Interviewer: The target is a transcriptional regulator from Vibrionaceae.

Its sequence: MHCQKPLYQCFFKAQDRFQDKLTQGGFEPDVIQDYIHSTMNLSSFYEPGAMHENTLLCELFLRRLYFDMLDAIQDPVRSRIFRRVCLDSIHTPLLCLKRFYYHWDDGDIRFLQLQQQLQRIQAPLD

The starting minibinder: MADFSSDEIDDEFRERAGQFIRADLRFLDDDIIERLLGLFEDFRSDFEDYRVEILERMEEYLDN

Predicted structure:
Amino acid sequence: MHCQKPLYQCFFKAQDRFQDKLTQGGFEPDVIQDYIHSTMNLSSFYEPGAMHENTLLCELFLRRLYFDMLDAIQDPVRSRIFRRVCLDSIHTPLLCLKRFYYHWDDGDIRFLQLQQQLQRIQAPLD
Amino acid sequence: MADFSSDEIDDEFRERAGQFIRADLRFLDDDIIERLLGLFEDFRSDFEDYRVEILERMEEYLDN
């Protein structure tokens, strides 16, 4: 049984749509929401305590989403609406990463570094 | 060779990531496996020791 295959197909499809900088106007929330949801679905399959726990894969997917969104917020090629929706939505993957890292000994330090990266870019946008 | 150590680490990381993926994920199509390998190679590292940590975690997983 390979119930994981649709999770990967959805994740990479959503990632491709997100990375296409020519997103049609009005679809920005859908593109971003689909990437977040597909990443959460895939990463939760591997999360700490899950039947198929694989913390390395869980971390890989959550960090990729977070940094892709962080980069998009700062990318001048992206539309203002796209960057704004990313900024309004990035708390979701950040919260997932908080929950993930607080299972580990130095997890609070690793989470703080991620949070600080977001704080730095929010100051200029204010 | 001023930057040869970075290239050598990338080659080892790619090889080990490939072994890690194929240990549990060989059922995936080859194009998906290649995409996943690319994610490992582009794994954002805020510090140099992060790659060594990831290599150790992959080795621990493979030893099970």

Designer: Every structure and binding outcome here is predicted by modeling and scoring the interface, not measured.

Interviewer: What does F43W do in the binder's second helix?

Designer: It is predicted to improve binding and becomes the incumbent. F43 rests against the target's E59, L60 and R63. Tryptophan keeps those contacts and reaches target L56 too, so its larger ring probably buries more nonpolar surface.

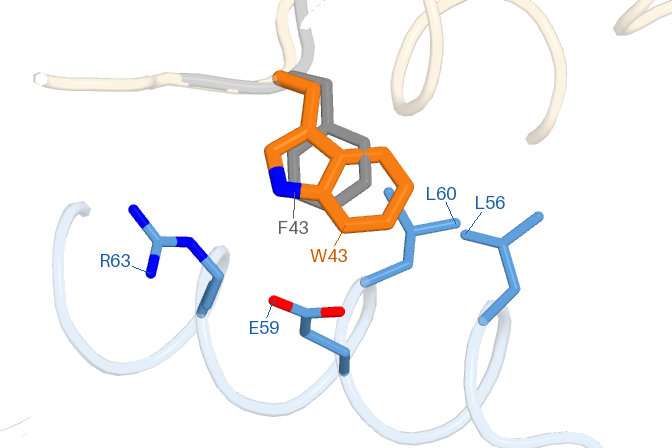
F43W beside target L56, E59, L60 and R63, with the old side chain gray, the new one orange and target residues blue. These views use one predicted model apiece and draw its polar contacts as dashes; the discussion ignores those that don't recur across predictions.

Interviewer: And D46R, further along that helix?

Designer: It scores below the incumbent. D46 hydrogen-bonds to target Q117, whereas arginine forms a salt bridge with target D71. The binder's R44 loses its contacts, including its own bridge to D71, suggesting that the two arginines compete.

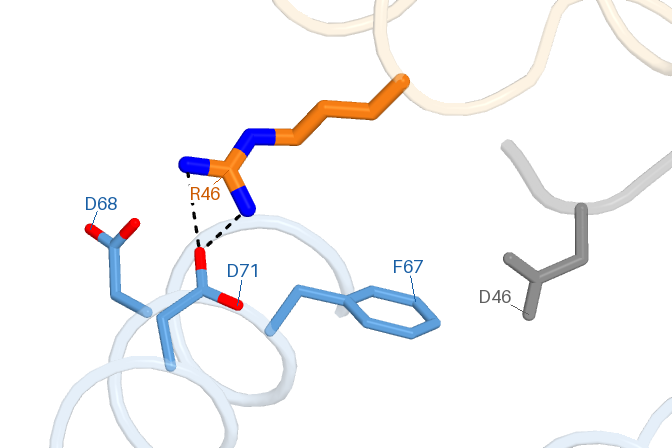
D46R near target F67, D68 and D71, with the old binder laid onto the new pose.

Interviewer: What about D30E in helix 2 with Y50Q in helix 3?

Designer: A predicted gain, and both are carried forward. Binder position 30 has no steady target contact either way. Y50's hydrogen bond to target E59 gives way to a glancing contact with target R63. These contacts don't explain the gain, and neither replacement can take sole credit.

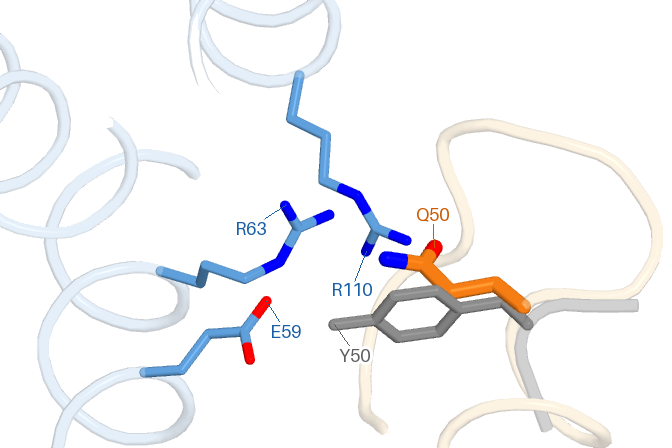
Y50Q with target E59, R63 and R110.

Interviewer: How does R57Q fare in helix 3?

Designer: It scores about level with the incumbent, so R57 stays. Arginine lies against target L56 and pairs with target E59, while glutamine only grazes L56. The binder's I54 gains contact with L56, which may compensate.

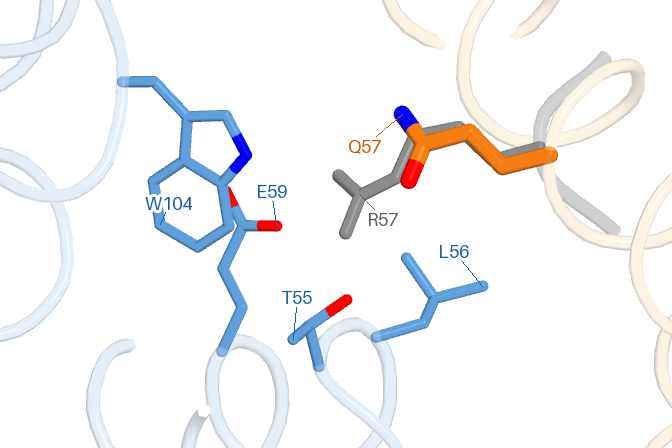
R57Q with target T55, L56, E59 and W104.

Interviewer: Suppose D46Y comes with F47Y, in the adjoining loop?

Designer: That variant is far inferior by the score. D46's salt bridge to target R63 dwindles to a faint touch, and F47's contact with target R110 disappears. Either loss could matter.

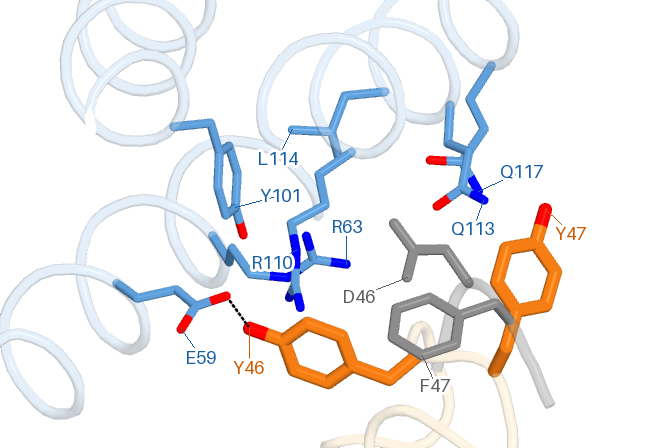
D46Y and F47Y amid target residues including R63, R110 and Q117.

Interviewer: What happens with Q50F in helix 3?

Designer: It is predicted to diminish binding. Glutamine brushes target R63, but phenylalanine finds no steady partner, and the binder's D46 loses its bridge to R63. A ring lacking any polar group may suit these charged surroundings poorly.

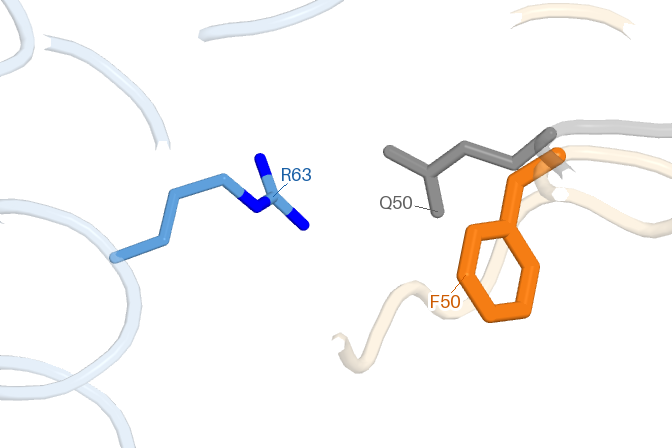
Q50F near target R63.

Interviewer: And F27Y, in the loop before helix 2?

Designer: A predicted loss. F27 nestles against the target's H2, Q4 and K5, while tyrosine only skims target M1 and H2. The added hydroxyl seems to keep the ring from settling in the same place.

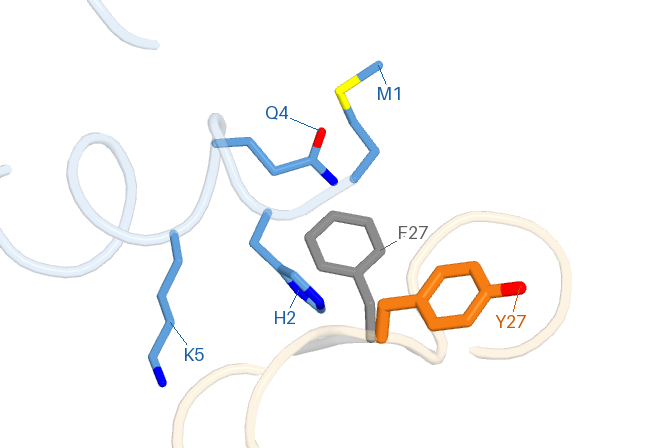
F27Y with target M1, H2, Q4 and K5.

Interviewer: What of D46N together with M58L in helix 3?

Designer: The pair scores below the incumbent. Asparagine trades the salt bridge with target R63 for hydrogen bonds to target R63 and Q117, and leucine preserves methionine's contact with target L56. The missing charge may matter, but the binder's F20 also loses that leucine, so the cause is unresolved.

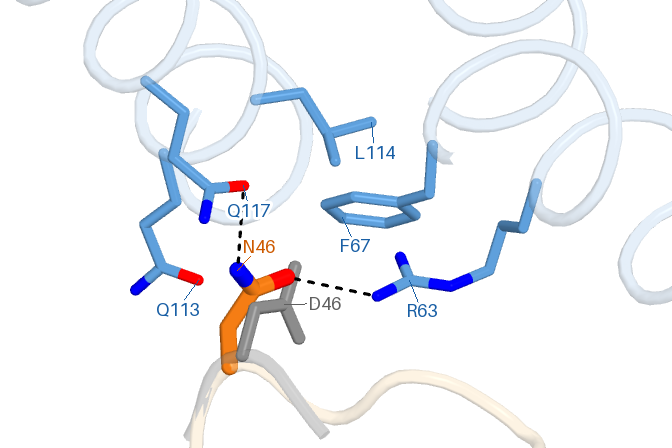
D46N among target residues including R63, F67 and Q117.

Interviewer: How about F27V with R35Y in helix 2?

Designer: A large predicted loss. In the incumbent, F27 covers target H2, Q4 and K5, while R35 leans on target F12, hydrogen-bonds to Q15 and pairs with D16. The variant cannot be placed reliably, so its contacts are unknown. Shrinking the ring and removing the charge plausibly weaken two anchors at once.

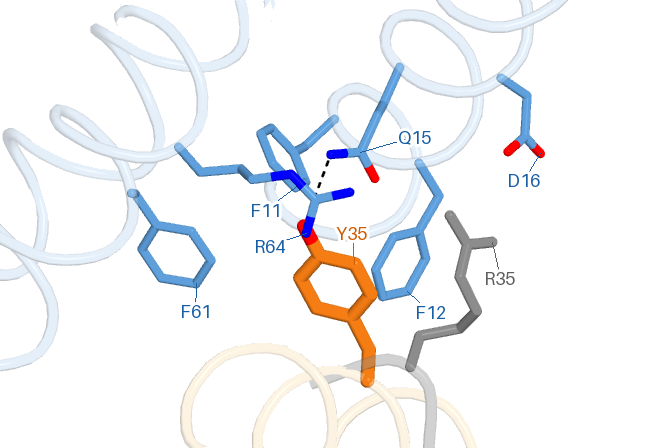
R35Y with target residues including F12, Q15 and D16.

Interviewer: What does F40N do in helix 2?

Designer: It scores far below the incumbent. F40 sits on the target's L56, L57 and L60, and asparagine makes no lasting contact. A small polar amide is presumably poor cover for this leucine patch.

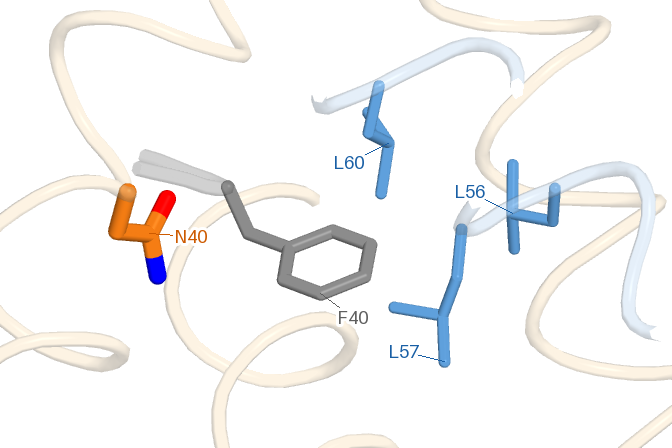
F40N with target L56, L57 and L60.

Interviewer: And the helix 2 neighbors R35F and L36D?

Designer: They are predicted to impair binding severely. R35's polar links to target Q15 and D16 are unavailable to phenylalanine, and aspartate puts a charge where L36 meets target Y8 and F61. Either could be costly, but the modeled placement is too uncertain to assign new contacts.

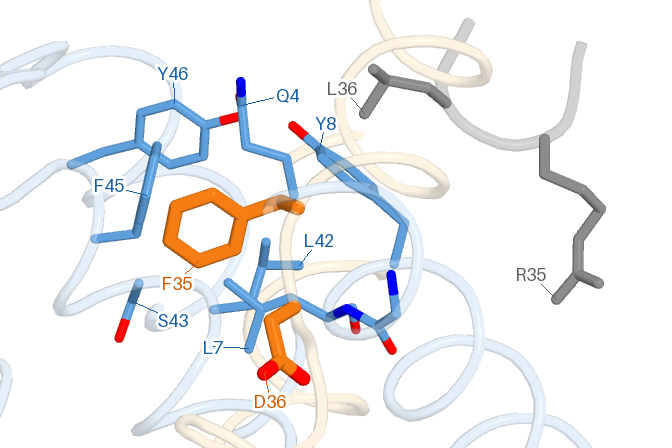
R35F and L36D laid onto the earlier design's pose, with target residues including Q4, Y8 and Y46.

Interviewer: What about F20I in helix 1?

Designer: It is inferior by the score. F20 spans target L56 and L57, whereas isoleucine hardly reaches L56. Being hydrophobic appears insufficient here without the ring's reach.

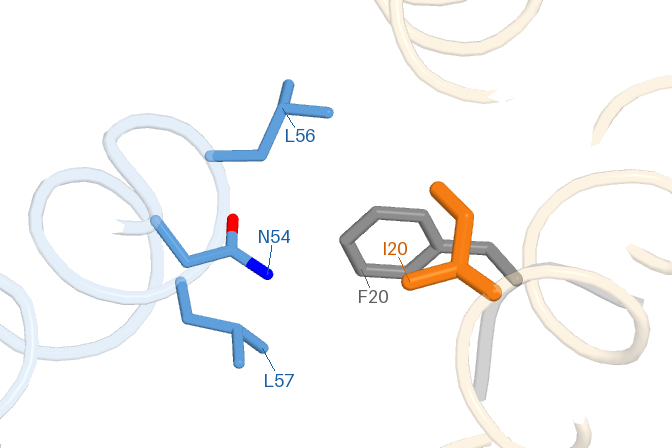
F20I with target N54, L56 and L57.

Interviewer: How do R44G in helix 2 and N64Q at the binder's tail fare?

Designer: Together they score above the incumbent, and both are kept. R44 touches target F67, pairs with D71 and makes a backbone hydrogen bond with R63. Glycine has no steady target contact, nor does either residue at binder position 64. Elsewhere, binder D42 gains a bridge to target R64 and binder F47 meets F67, although D46 loses its bridge. That rearrangement may help, but neither replacement is tested alone.

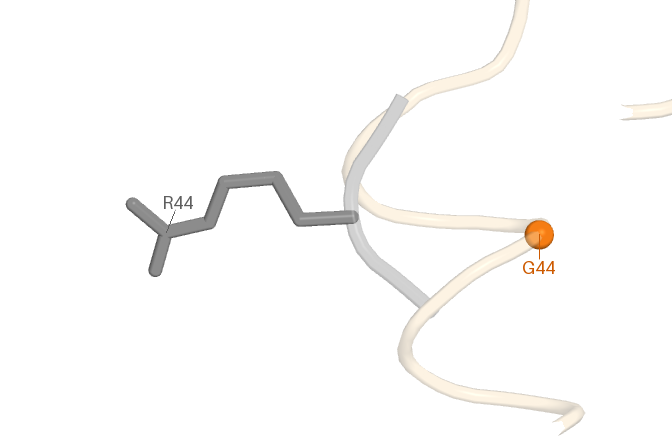
R44G with the old binder laid onto the new pose and no target residue near enough to draw.

Interviewer: And L25F, in the loop after helix 1, with F40W?

Designer: That variant scores far lower. L25 lightly touches target Q4, Y8, Y46 and L57, and F40 already covers the leucine patch. Enlarging both might crowd the interface, though no dependable pose emerges to confirm it.

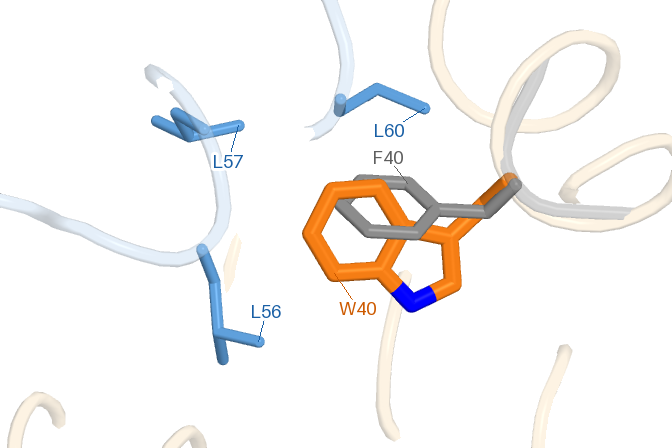
F40W with target L56, L57 and L60.

Interviewer: What comes of F27W with F40V?

Designer: They are predicted to diminish binding greatly. Tryptophan keeps target Q4 but loses H2. Valine gives up target L56 and L57 and scarcely meets L60. Uncovering those leucines would echo F40N, though both replacements may contribute.

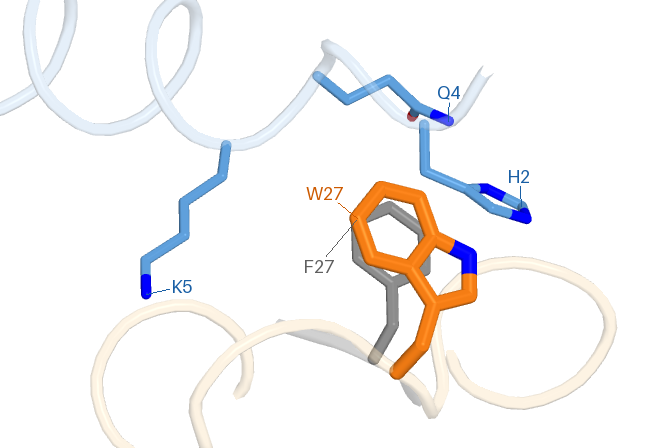
F27W with target H2, Q4 and K5.

Interviewer: And F27L with F40I?

Designer: A predicted loss. Leucine loses target H2 and only grazes Q4, while isoleucine holds just L60 of the target's leucine patch. Both side chains remain nonpolar, which suggests that size and shape matter too.

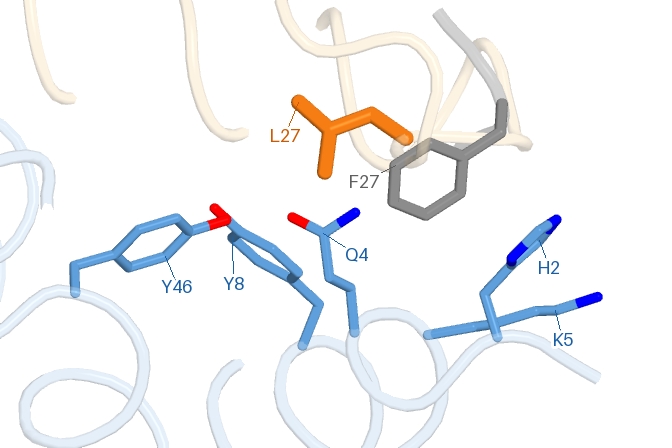
F27L with target H2, Q4, K5, Y8 and Y46.

Interviewer: What about F20Q with E53D in helix 3?

Designer: The pair is far inferior by the score. Glutamine abandons F20's contacts with target L56 and L57. Aspartate keeps E53's charge but loses its salt bridge to target R110, probably because it is shorter. Their shares of the loss can't be separated.

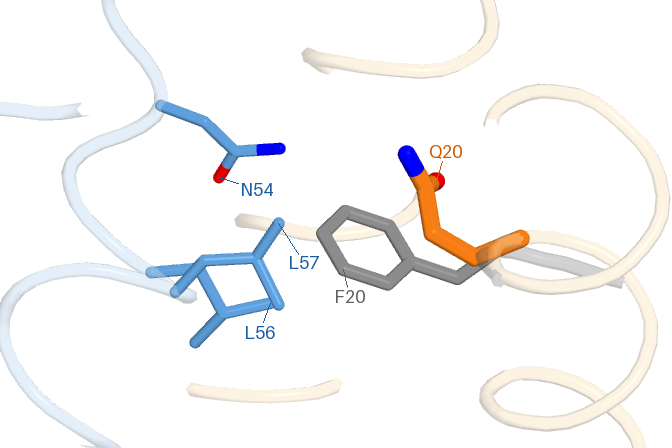
F20Q with target N54, L56 and L57.

Interviewer: How does the loop replacement L25Y do?

Designer: It is predicted to impair binding. Tyrosine turns light touches into closer contact with target Q4, Y46 and L57. However, binder F27 loses target Q4, and binder I32 loses target F12, so the larger ring may gain its place at their expense.

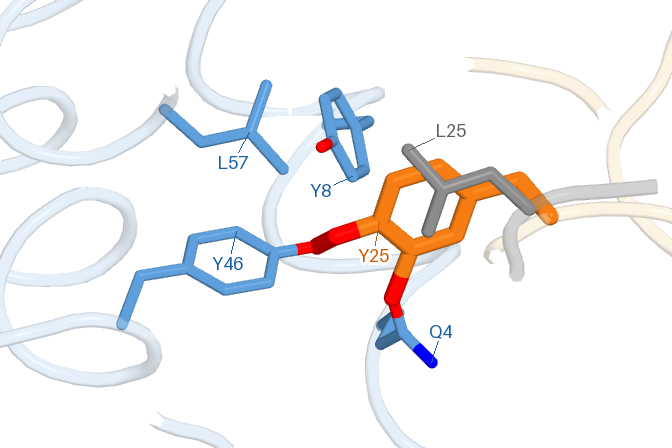
L25Y with target Q4, Y8, Y46 and L57.

Interviewer: Which design is best overall?

Designer: The incumbent carrying D30E, F43W, R44G, Y50Q and N64Q. It scores far above the start, and its interface is predicted with confidence.

Its sequence: MADFSSDEIDDEFRERAGQFIRADLRFLDEDIIERLLGLFEDWGSDFEDQRVEILERMEEYLDQ

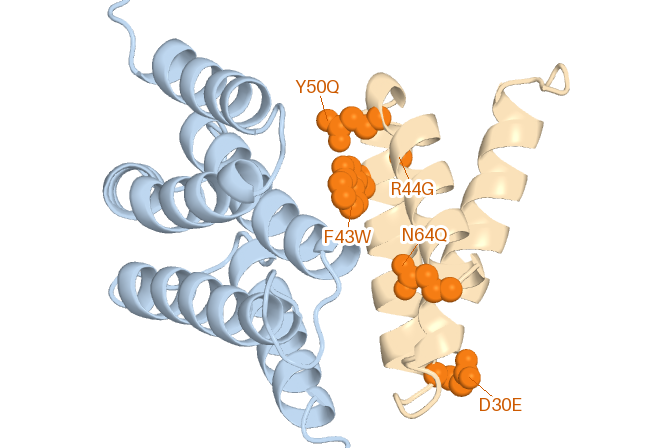
The final complex, with the target pale blue, the binder pale orange and side chains that differ from the start as orange spheres.

Interviewer: What does this target want from a binder?

Designer: The predictions favor aromatic cover for the target's L56, L57 and L60, supplied by phenylalanines at binder positions 20 and 40 and tryptophan at 43. They also favor phenylalanine at 27, against target H2 and Q4. The binder's L28, I32, L36 and L39 cover the target's aromatic Y8, F11, F12 and F61, though none is varied alone.

Around that core, the model pairs binder D29 with target K5, R35 with target D16, D42 with target R64 and E53 with target R110. Binder R57's bridge to target E59 seems dispensable. Aspartate remains favored at binder position 46, even though its bridge does not persist, and glutamine is preferred to phenylalanine at 50.

The predictions argue against smaller or polar side chains at binder positions 20 and 40, a hydroxyl on the ring at 27, bulky rings at 25 and arginine at 46 alongside R44. They favor adding bulk where it extends contact across the leucine patch, as W43 does.